Target, a DUF4287 domain-containing protein from the Terrabacteria group: MTRQKSFKQRVRTRMDKTGESYTAARAHLVGRGGEPTAPEPATTTAGPASERPAATPPTTAAISSRVSDEALRRGTGRGYDAWFALLDAWKATERTHTEMAAWLVGEHGVGGWWAQTVTVAYEQARGLRVPGQKKDGFSCTVSRTIDVPAERAFAAVAEEAGRERWLRGHALSVRTANAPKRLRADFDAGTRLAFEFTAKGPAKTVVALEHSKLADAEETARSKALWRERLGRLKALLEQDPS

Starting binder, a 74-residue minibinder: SEEEERKYQKIYVKIAKKMAKILKVIAKSKNPEAKEKAKILILIKEYFSELGPIDEEDFNILKKLFDDVLKTAQ

The two are predicted to dock like this:
């Protein structure tokens, strides 16, 4: 999997589609993706914009902020710059985590604990495992509580006529269905959806969605925003219908 | 699939049990190396979980690190 598609190309594509400035288009594309979504509060009617739309949640702290260069030298015989240069020369950015750790142990005699520590530090420094990324592509999750029976929520997703009311403009092809609990589908541009419908009462269902096989972090952020909006339409639609 | 969901749930439970044991052991340990390793282990676990549900490969990595911390704390 390519971790770095041309970022500039993706920004330009968005500019062409939306008419946004480079700065605005870039800001949208650098958003974070792939986090589980907390259930929406039951009392929200019309959501205002987030109070802190520019703030980015903290990511996991870097290993280098906890393990000093001196501690690394004592444990492995080399500091960060030296290890990173060796890994770069070996083209570690094209290899797996397990291959890197095994190489450190086998070729350089690094103990197993330190091999994992150096590997994670390298991945963080080179951006090899970004938030939202899975080994077979990027993914995100979104969920929404809808005050209807699971059967109604399931049908609104599974049936094409139902989808036209809240998901117009997007292709969804059901691959498997286990009504009223689970549905797997193909979606736009070769991506995939996994829906889970969890009954929380006779007229209360949590609808959870995983959107996977996304190309990058920018597409993942766009997907998360799309699904938050479209599941909101689904909630409004279903809760306003009799029965 | 339903089998994949069960697999991730089993992994989640195993990690939670291992973390509880680590925290209990480290709270009683006087070994500063074990305490430092535990802090780094927590960072690695959180790093892996930012990438999505922890899969079998990442769990096997964590399992070896859990065992190392416990051995160091003895």
């Amino acid at each position: 999997m390519t971790r770095q598609k041309s970022f500039k190309q993706r920004v330009r594509t968005r500019m062409d589609k939306t008419g946004e400035s480079y700065t605005a288009a870039r800001a949208h594309l650098v958003g974070r993706g792939g986090e589980p979504t907390a259930p929406e509060p039951a009392t929200t009617t019309a959501g205002p914009a987030s109070e802190r739309p520019a703030a980015t949640p903290p990511t996991t702290a870097a290993i280098s902020s906890r393990v000093s260069d001196e501690a690394l030298r004592r444990g492995t015989g080399r500091g960060y710059d030296a290890w990173f240069a060796l890994l770069d020369a070996w083209k570690a950015t094209e290899r797996t985590h397990t291959e890197m750790a095994a190489w450190l142990v086998g070729e350089h005699g690094v103990g197993g604990w330190w091999a994992q520590t150096v590997t994670v530090a390298y991945e963080q420094a080179r951006g090899l495992r970004v938030p939202g990324q899975k080994k077979d592509g990027f993914s995100c999750t979104v969920s929404r509580t809808i005050d209807v029976p699971a059967e109604r929520a399931f049908a609104a997703v599974a049936e094409e006529a139902g989808r036209e009311r809240w998901l117009r403009g997007h292709a969804l092809s059901v691959r498997t269905a286990n009504a009223p609990k689970r549905l797997r589908a193909d979606f736009d541009a070769g991506t995939r959806l996994a829906f889970e419908f969890t009954a929380k009462g006779p007229a209360k269902t949590v609808v959870a969605l995983e959107h996977s096989k996304l190309a990058d972090a920018e597409e993942t952020a766009r997907s998360k925003a799309l699904w938050r909006e479209r599941l909101g339409r689904l909630k409004a639609l279903l809760e306003q219908d009799p029965s | 699939s339903e089998e994949e969901e069960r697999k991730y749930q089993k992994i989640y439970v195993k990690i939670a049990k291992k973390m509880a044991k680590i925290l209990k052991v480290i709270a009683k340990s006087k070994n500063p190396e074990a305490k430092e390793k535990a802090k780094i282990l927590i960072l690695i676990k959180e790093y892996f979980s930012e990438l999505g549900p922890i899969d079998e490969e990442d769990f096997n990595i964590l399992k070896k690190l859990f065992d190392d911390v416990l051995k160091t704390a003895q």

The site centers on the target's helical residues Trp113, Gln116 and Val120, flanked by loops carrying Thr60 and Arg129. The binder covers it with its second and third helices. Binder residues Ile40, Leu65 and Val69 gather around Trp113, Ile44 and Tyr47 rest on Val120, and Asp58 forms a salt bridge with Arg129.

All the complexes here are computed models, so every binding outcome is a prediction rather than a measurement. Each step makes replacements in the reference, the best binder so far, and is compared with it.

The first step puts methionine in place of Ile40 and lysine in place of Leu41, and predicted affinity is far lower. Ile40 had packed against the target's Val67 and Trp113, while Leu41 only grazed Trp113. The variant has no reliable pose, so its contacts are unknown. A more flexible side chain and a new charge may both disturb this greasy patch.

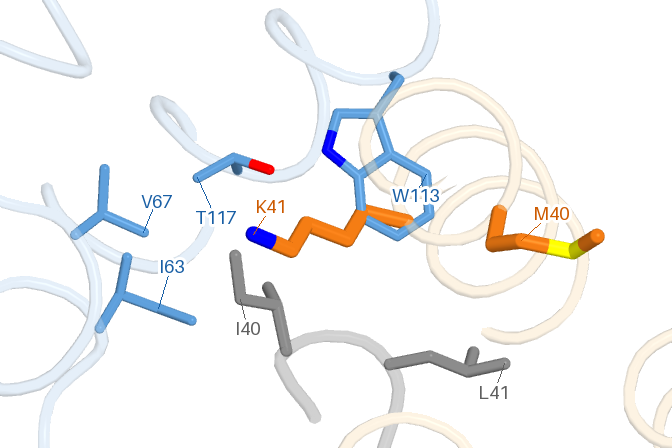
Methionine at 40 and lysine at 41 near the target's Val67 and Trp113, with old side chains in gray, new ones in orange and target residues in blue. The close-ups each come from a single predicted structure, whose polar contacts are dashed; the text follows the consensus of the predictions, so the two can differ.

Isoleucine in place of Glu46, with lysine in place of Ile61, is predicted to be very damaging. Glu46 hardly reached the target's Thr60, but Ile61 lay against its His97 and Gln116. The model cannot place this variant with confidence. Putting a charge into that packing is a plausible cause.

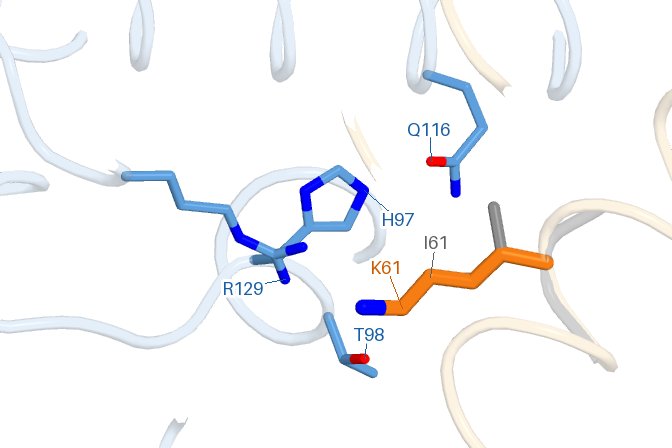
Lysine in place of Ile61, with the target's His97, Thr98 and Gln116.

Aspartate in place of Glu46 and glutamate in place of Asp68 are predicted to be tolerated, with little change. Both keep their negative charge. Asp46 packs against the target's Thr60, and Glu68 meets Trp113 as the aspartate did. The pose shifts and the binder's Glu2 loses its salt bridge to the target's Arg182. The starting binder remains the reference.

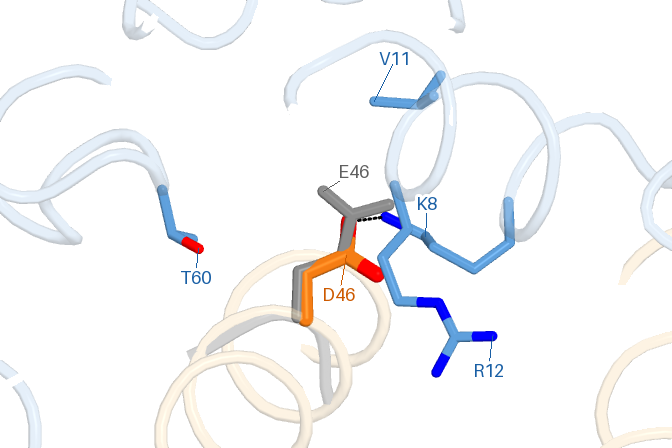
Aspartate in place of Glu46, with the target's Thr60, Lys8 and Arg12.

Next come aspartate in place of Glu46, tyrosine in place of Phe59 and phenylalanine in place of Asp68, which together are expected to enhance affinity greatly. Position 46 still only brushes the target's Thr60, and position 59 has no lasting contact before or after. Phe68 keeps the contact with Trp113 and adds Gly112. An aromatic ring should suit a tryptophan and an exposed glycine better than a carboxylate does, though this step does not isolate it. As the pose shifts, the binder's Glu50 gains the target's Pro58, while a few contacts elsewhere lapse. This variant becomes the reference.

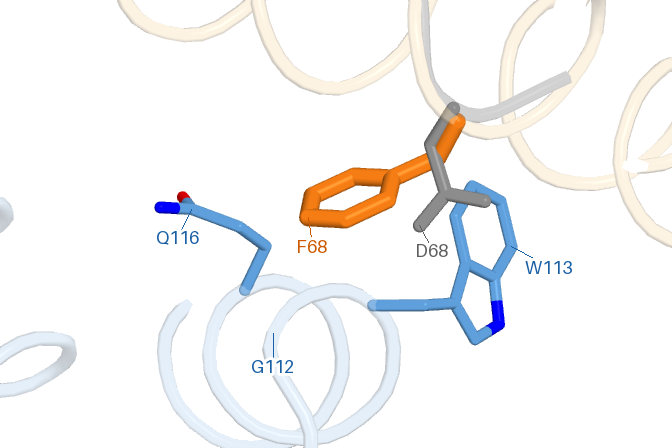
Phenylalanine in place of Asp68, with the target's Gly112, Trp113 and Gln116.

With tyrosine in place of Phe48 and valine in place of Glu50, predicted affinity is lower. Phe48 touched the target's Val120 and Arg129, and the tyrosine keeps only Arg129. Glu50 hydrogen-bonded to Thr59 and Thr60, backbone included, which a valine side chain cannot do. Either replacement could be responsible.

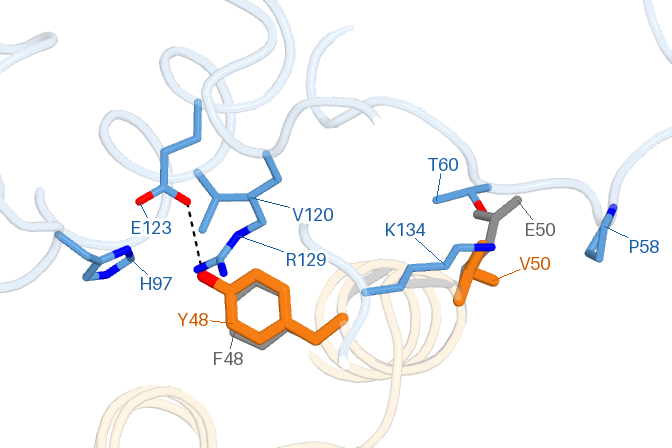
Tyrosine at 48 and valine at 50, with the target's Thr60, Val120 and Arg129.

Threonine in place of Asp55, plus glutamate in place of Phe68, is predicted to destabilize the complex severely. Loop position 55 merely trades a glancing contact with the target's Lys134 for one with Lys135. Glu68 still meets Trp113 but loses Gly112, and the binder sits differently. This supports the inference that a ring at 68 is valuable.

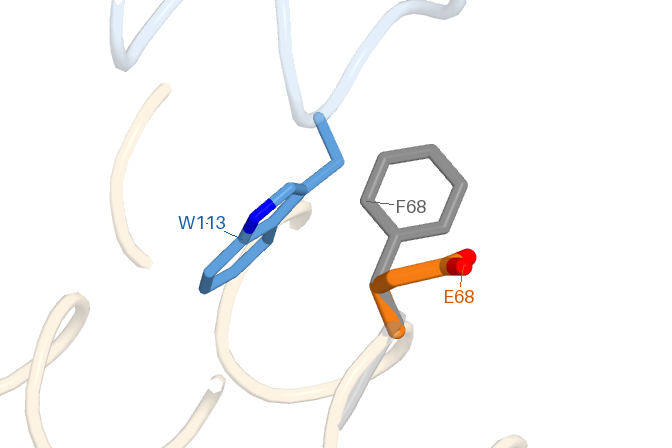
Glutamate in place of Phe68, with the target's Trp113.

Combining tyrosine in place of Ile40, phenylalanine in place of Glu50 and glutamate in place of Pro53 is expected to hurt badly. No trustworthy pose emerges. Tyrosine may crowd the space by the target's Val67 and Trp113, and phenylalanine cannot make the side-chain hydrogen bonds to Thr59 and Thr60. Pro53 had no persistent contact but may shape the binder's loop.

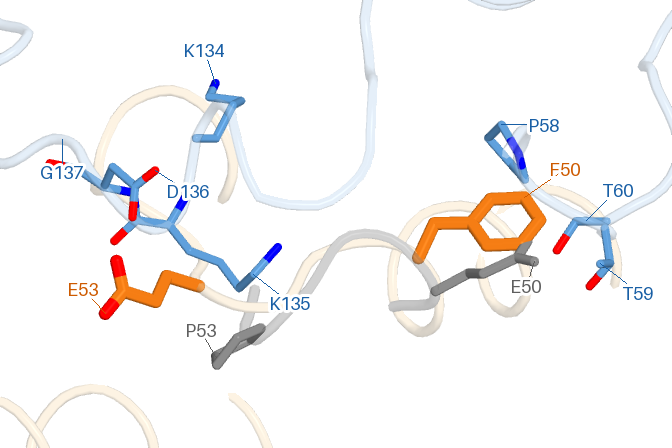
Phenylalanine at 50 and glutamate at 53, with the target's Thr59, Thr60 and Lys135.

Lysine in place of Ile61, now with tyrosine in place of Phe66, gives far lower predicted affinity. Position 66 stays clear of the target. Ile61 packed against the target's His97, whereas the lysine only skims Thr98 in a different pose. Both variants carrying Lys61 fare very poorly, which suggests this position needs a nonpolar side chain.

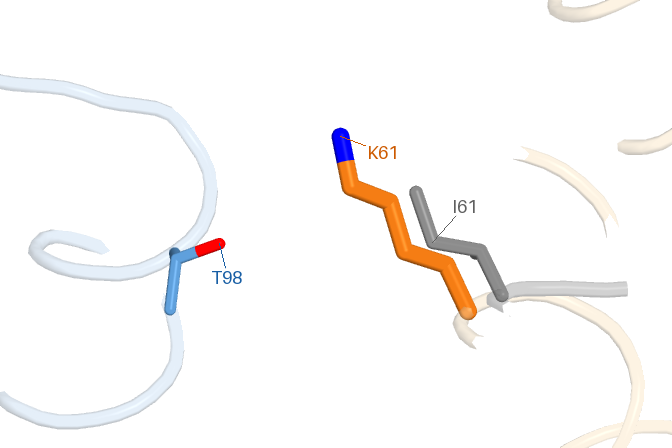
Lysine in place of Ile61, with the target's Thr98.

Aspartate in place of Glu50 and tyrosine in place of Phe68 leave predicted affinity about the same, and the reference is kept. Tyr68 covers the target's Gly112 and Trp113 as phenylalanine did. The shorter Asp50 gives up the hydrogen bonds and only brushes Pro58, Thr59 and Thr60. Those bonds therefore look dispensable, and their loss is unlikely to be the whole explanation for the valine and phenylalanine variants.

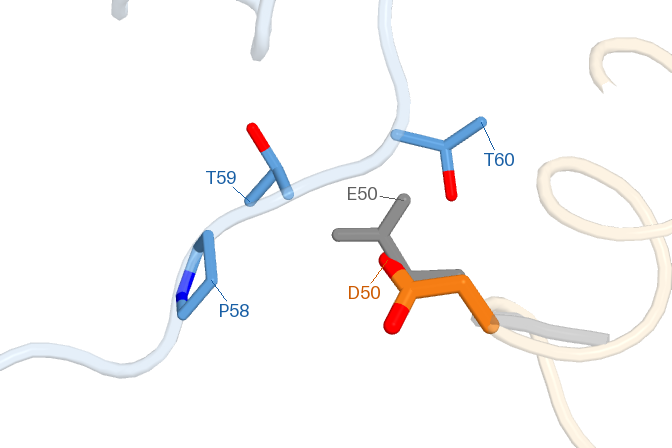
Aspartate in place of Glu50, with the target's Pro58, Thr59 and Thr60.

Alanine in place of Asp58, paired with tyrosine in place of Phe68, is expected to reduce affinity. Asp58 formed salt bridges with the target's Arg129 and Lys134, while alanine just grazes Pro131. In the changed pose, Tyr68 keeps Trp113 but loses Gly112. Since the previous step accommodated Tyr68, the missing charge is the likelier cause.

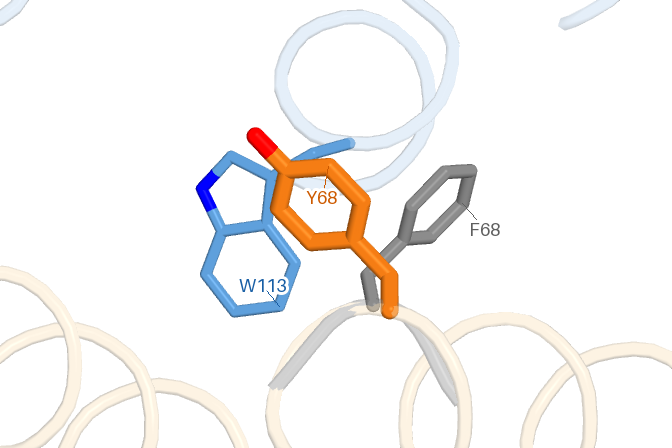
Tyrosine in place of Phe68, with the target's Trp113.

The set of leucine in place of Ile40, glutamine in place of Glu50 and asparagine in place of Asp58 is predicted to be damaging. In a different pose, Leu40 adds the target's Ile63, Arg66 and Thr117 to Val67 and Trp113, so broader contact does not guarantee a gain. Gln50 holds on to Thr60 alone, and Asn58 offers Arg129 a hydrogen bond instead of a salt bridge. Neutralizing the acids may outweigh the added packing.

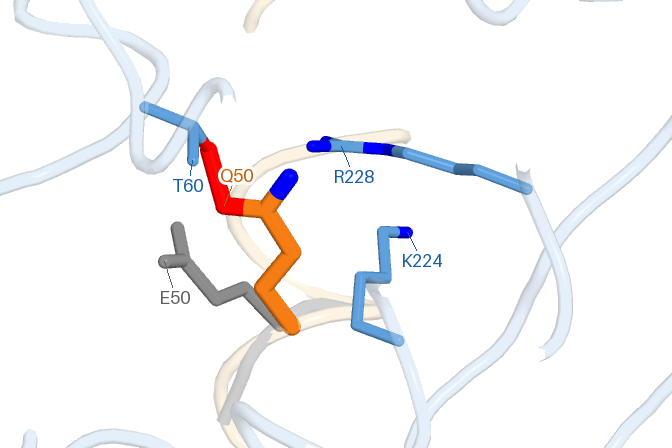
Glutamine in place of Glu50, with the target's Thr60, Lys224 and Arg228.

Arginine in place of Glu5 and alanine in place of Leu41 are predicted to be advantageous. Position 5, in the first helix, has no stable target contact either way, and Ala41 grazes the target's Trp113 just as leucine did. The pose shifts, but the contacts do not explain the gain. Both replacements pass into the new reference.

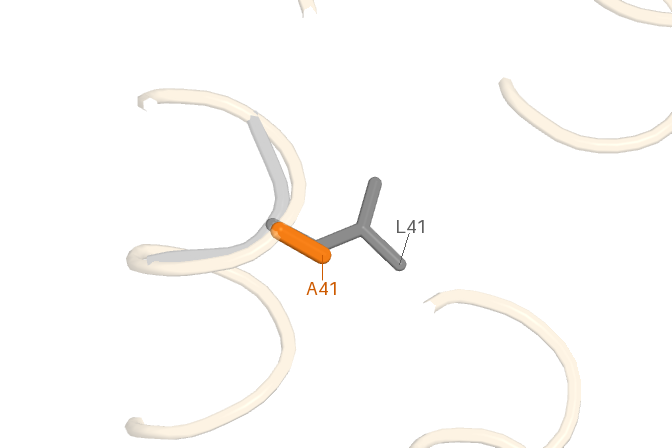
Alanine in place of Leu41, with no target residue near enough to be drawn.

Proline in place of Ala41, tryptophan in place of Leu43 and arginine in place of Glu57 are predicted to destabilize the complex strongly. The variant finds no convincing pose. Ala41 and Glu57 made only marginal contacts, but Leu43 nestled against the target's Thr60, Ala61, Ile63 and Arg66, where tryptophan may be too large. Proline could also break the second helix.

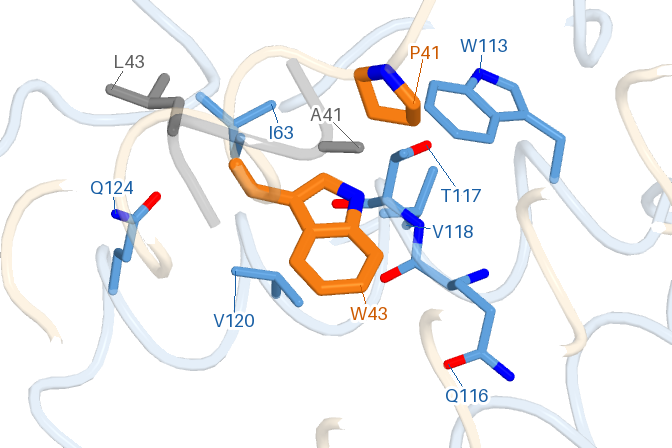
Proline at 41 and tryptophan at 43, with the target's Ile63, Trp113 and Val120.

For aspartate in place of Glu36, tyrosine in place of Leu51 and threonine in place of Glu57, predicted affinity is much lower. The two glutamates were at the fringe of the interface. Leu51, however, fitted against the target's Arg129, Val130 and Pro131, with a backbone hydrogen bond to Gly132. A bulkier ring may upset that fit, though the new pose is too uncertain to tell.

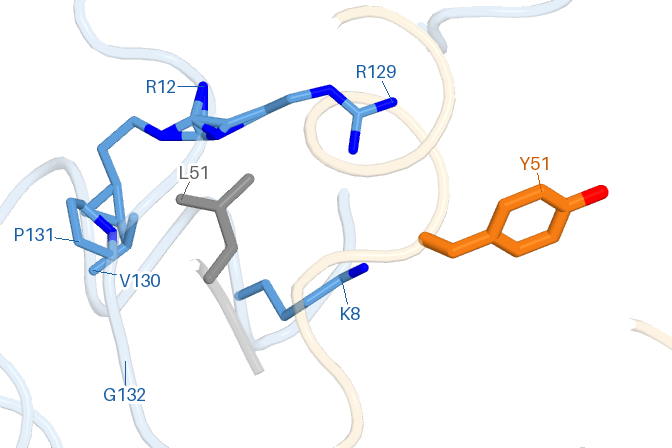
Tyrosine in place of Leu51, with the target's Arg129, Val130, Pro131 and Gly132.

Leucine in place of Glu36, together with leucine in place of Lys64, is expected to hurt considerably. The original residues only lightly touched the target's Arg66 and Gln116, respectively, and the variant cannot be placed reliably. These contacts do not account for so large a loss, although greasy side chains may be poorly suited to the polar rim.

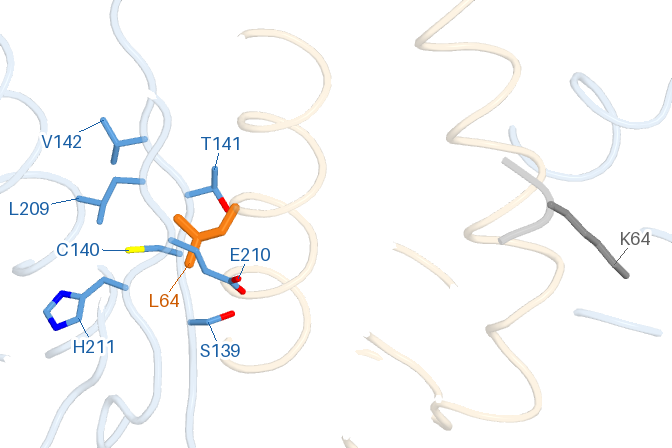
Leucine in place of Lys64, with the target's Ser139, Cys140 and Thr141.

The best design overall carries Arg5, Ala41, Asp46, Tyr59 and Phe68. Its modeled interface is confident, and its predicted affinity is far higher than that of the starting binder.

Final binder: SEEERRKYQKIYVKIAKKMAKILKVIAKSKNPEAKEKAKIAILIKDYFSELGPIDEEDYNILKKLFDFVLKTAQ

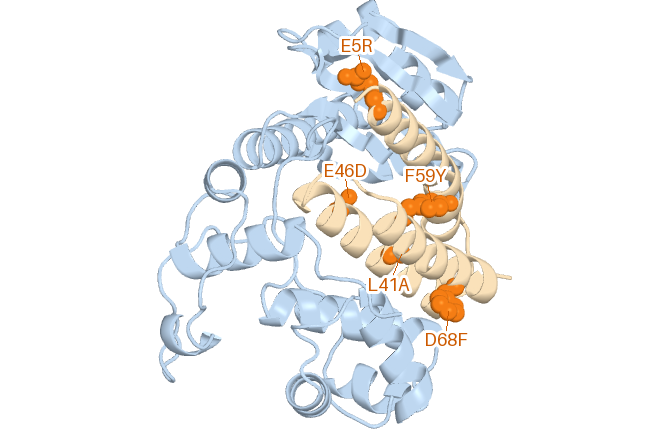
The whole final complex, with the target in pale blue, the binder in pale orange and side chains that differ from the start as orange spheres.

For this target, the predictions favor a largely nonpolar face on the binder's second and third helices. Ile40, Leu65, Val69 and the aliphatic stem of Lys37 surround the target's Trp113, and an aromatic ring at 68, phenylalanine or tyrosine, extends the cover to Gly112. The binder's Ile44, Tyr47 and Phe48 lie over Val120. Medium-sized aliphatic side chains suit binder position 43 near the target's Ile63, position 51 against Arg129 to Pro131, and position 61 against His97.

At the edges, the predictions favor aspartate at 58 to pair with the target's Arg129, and an acid of either length at 50 beside Thr59 and Thr60. They argue against lysine at 61, an acid at 68, bulky rings at 40, 43 or 51, proline at 41, and leucines at 36 and 64 together. Since every step combines replacements, these preferences are inferences, firmest where separate steps agree, as at 58, 61 and 68.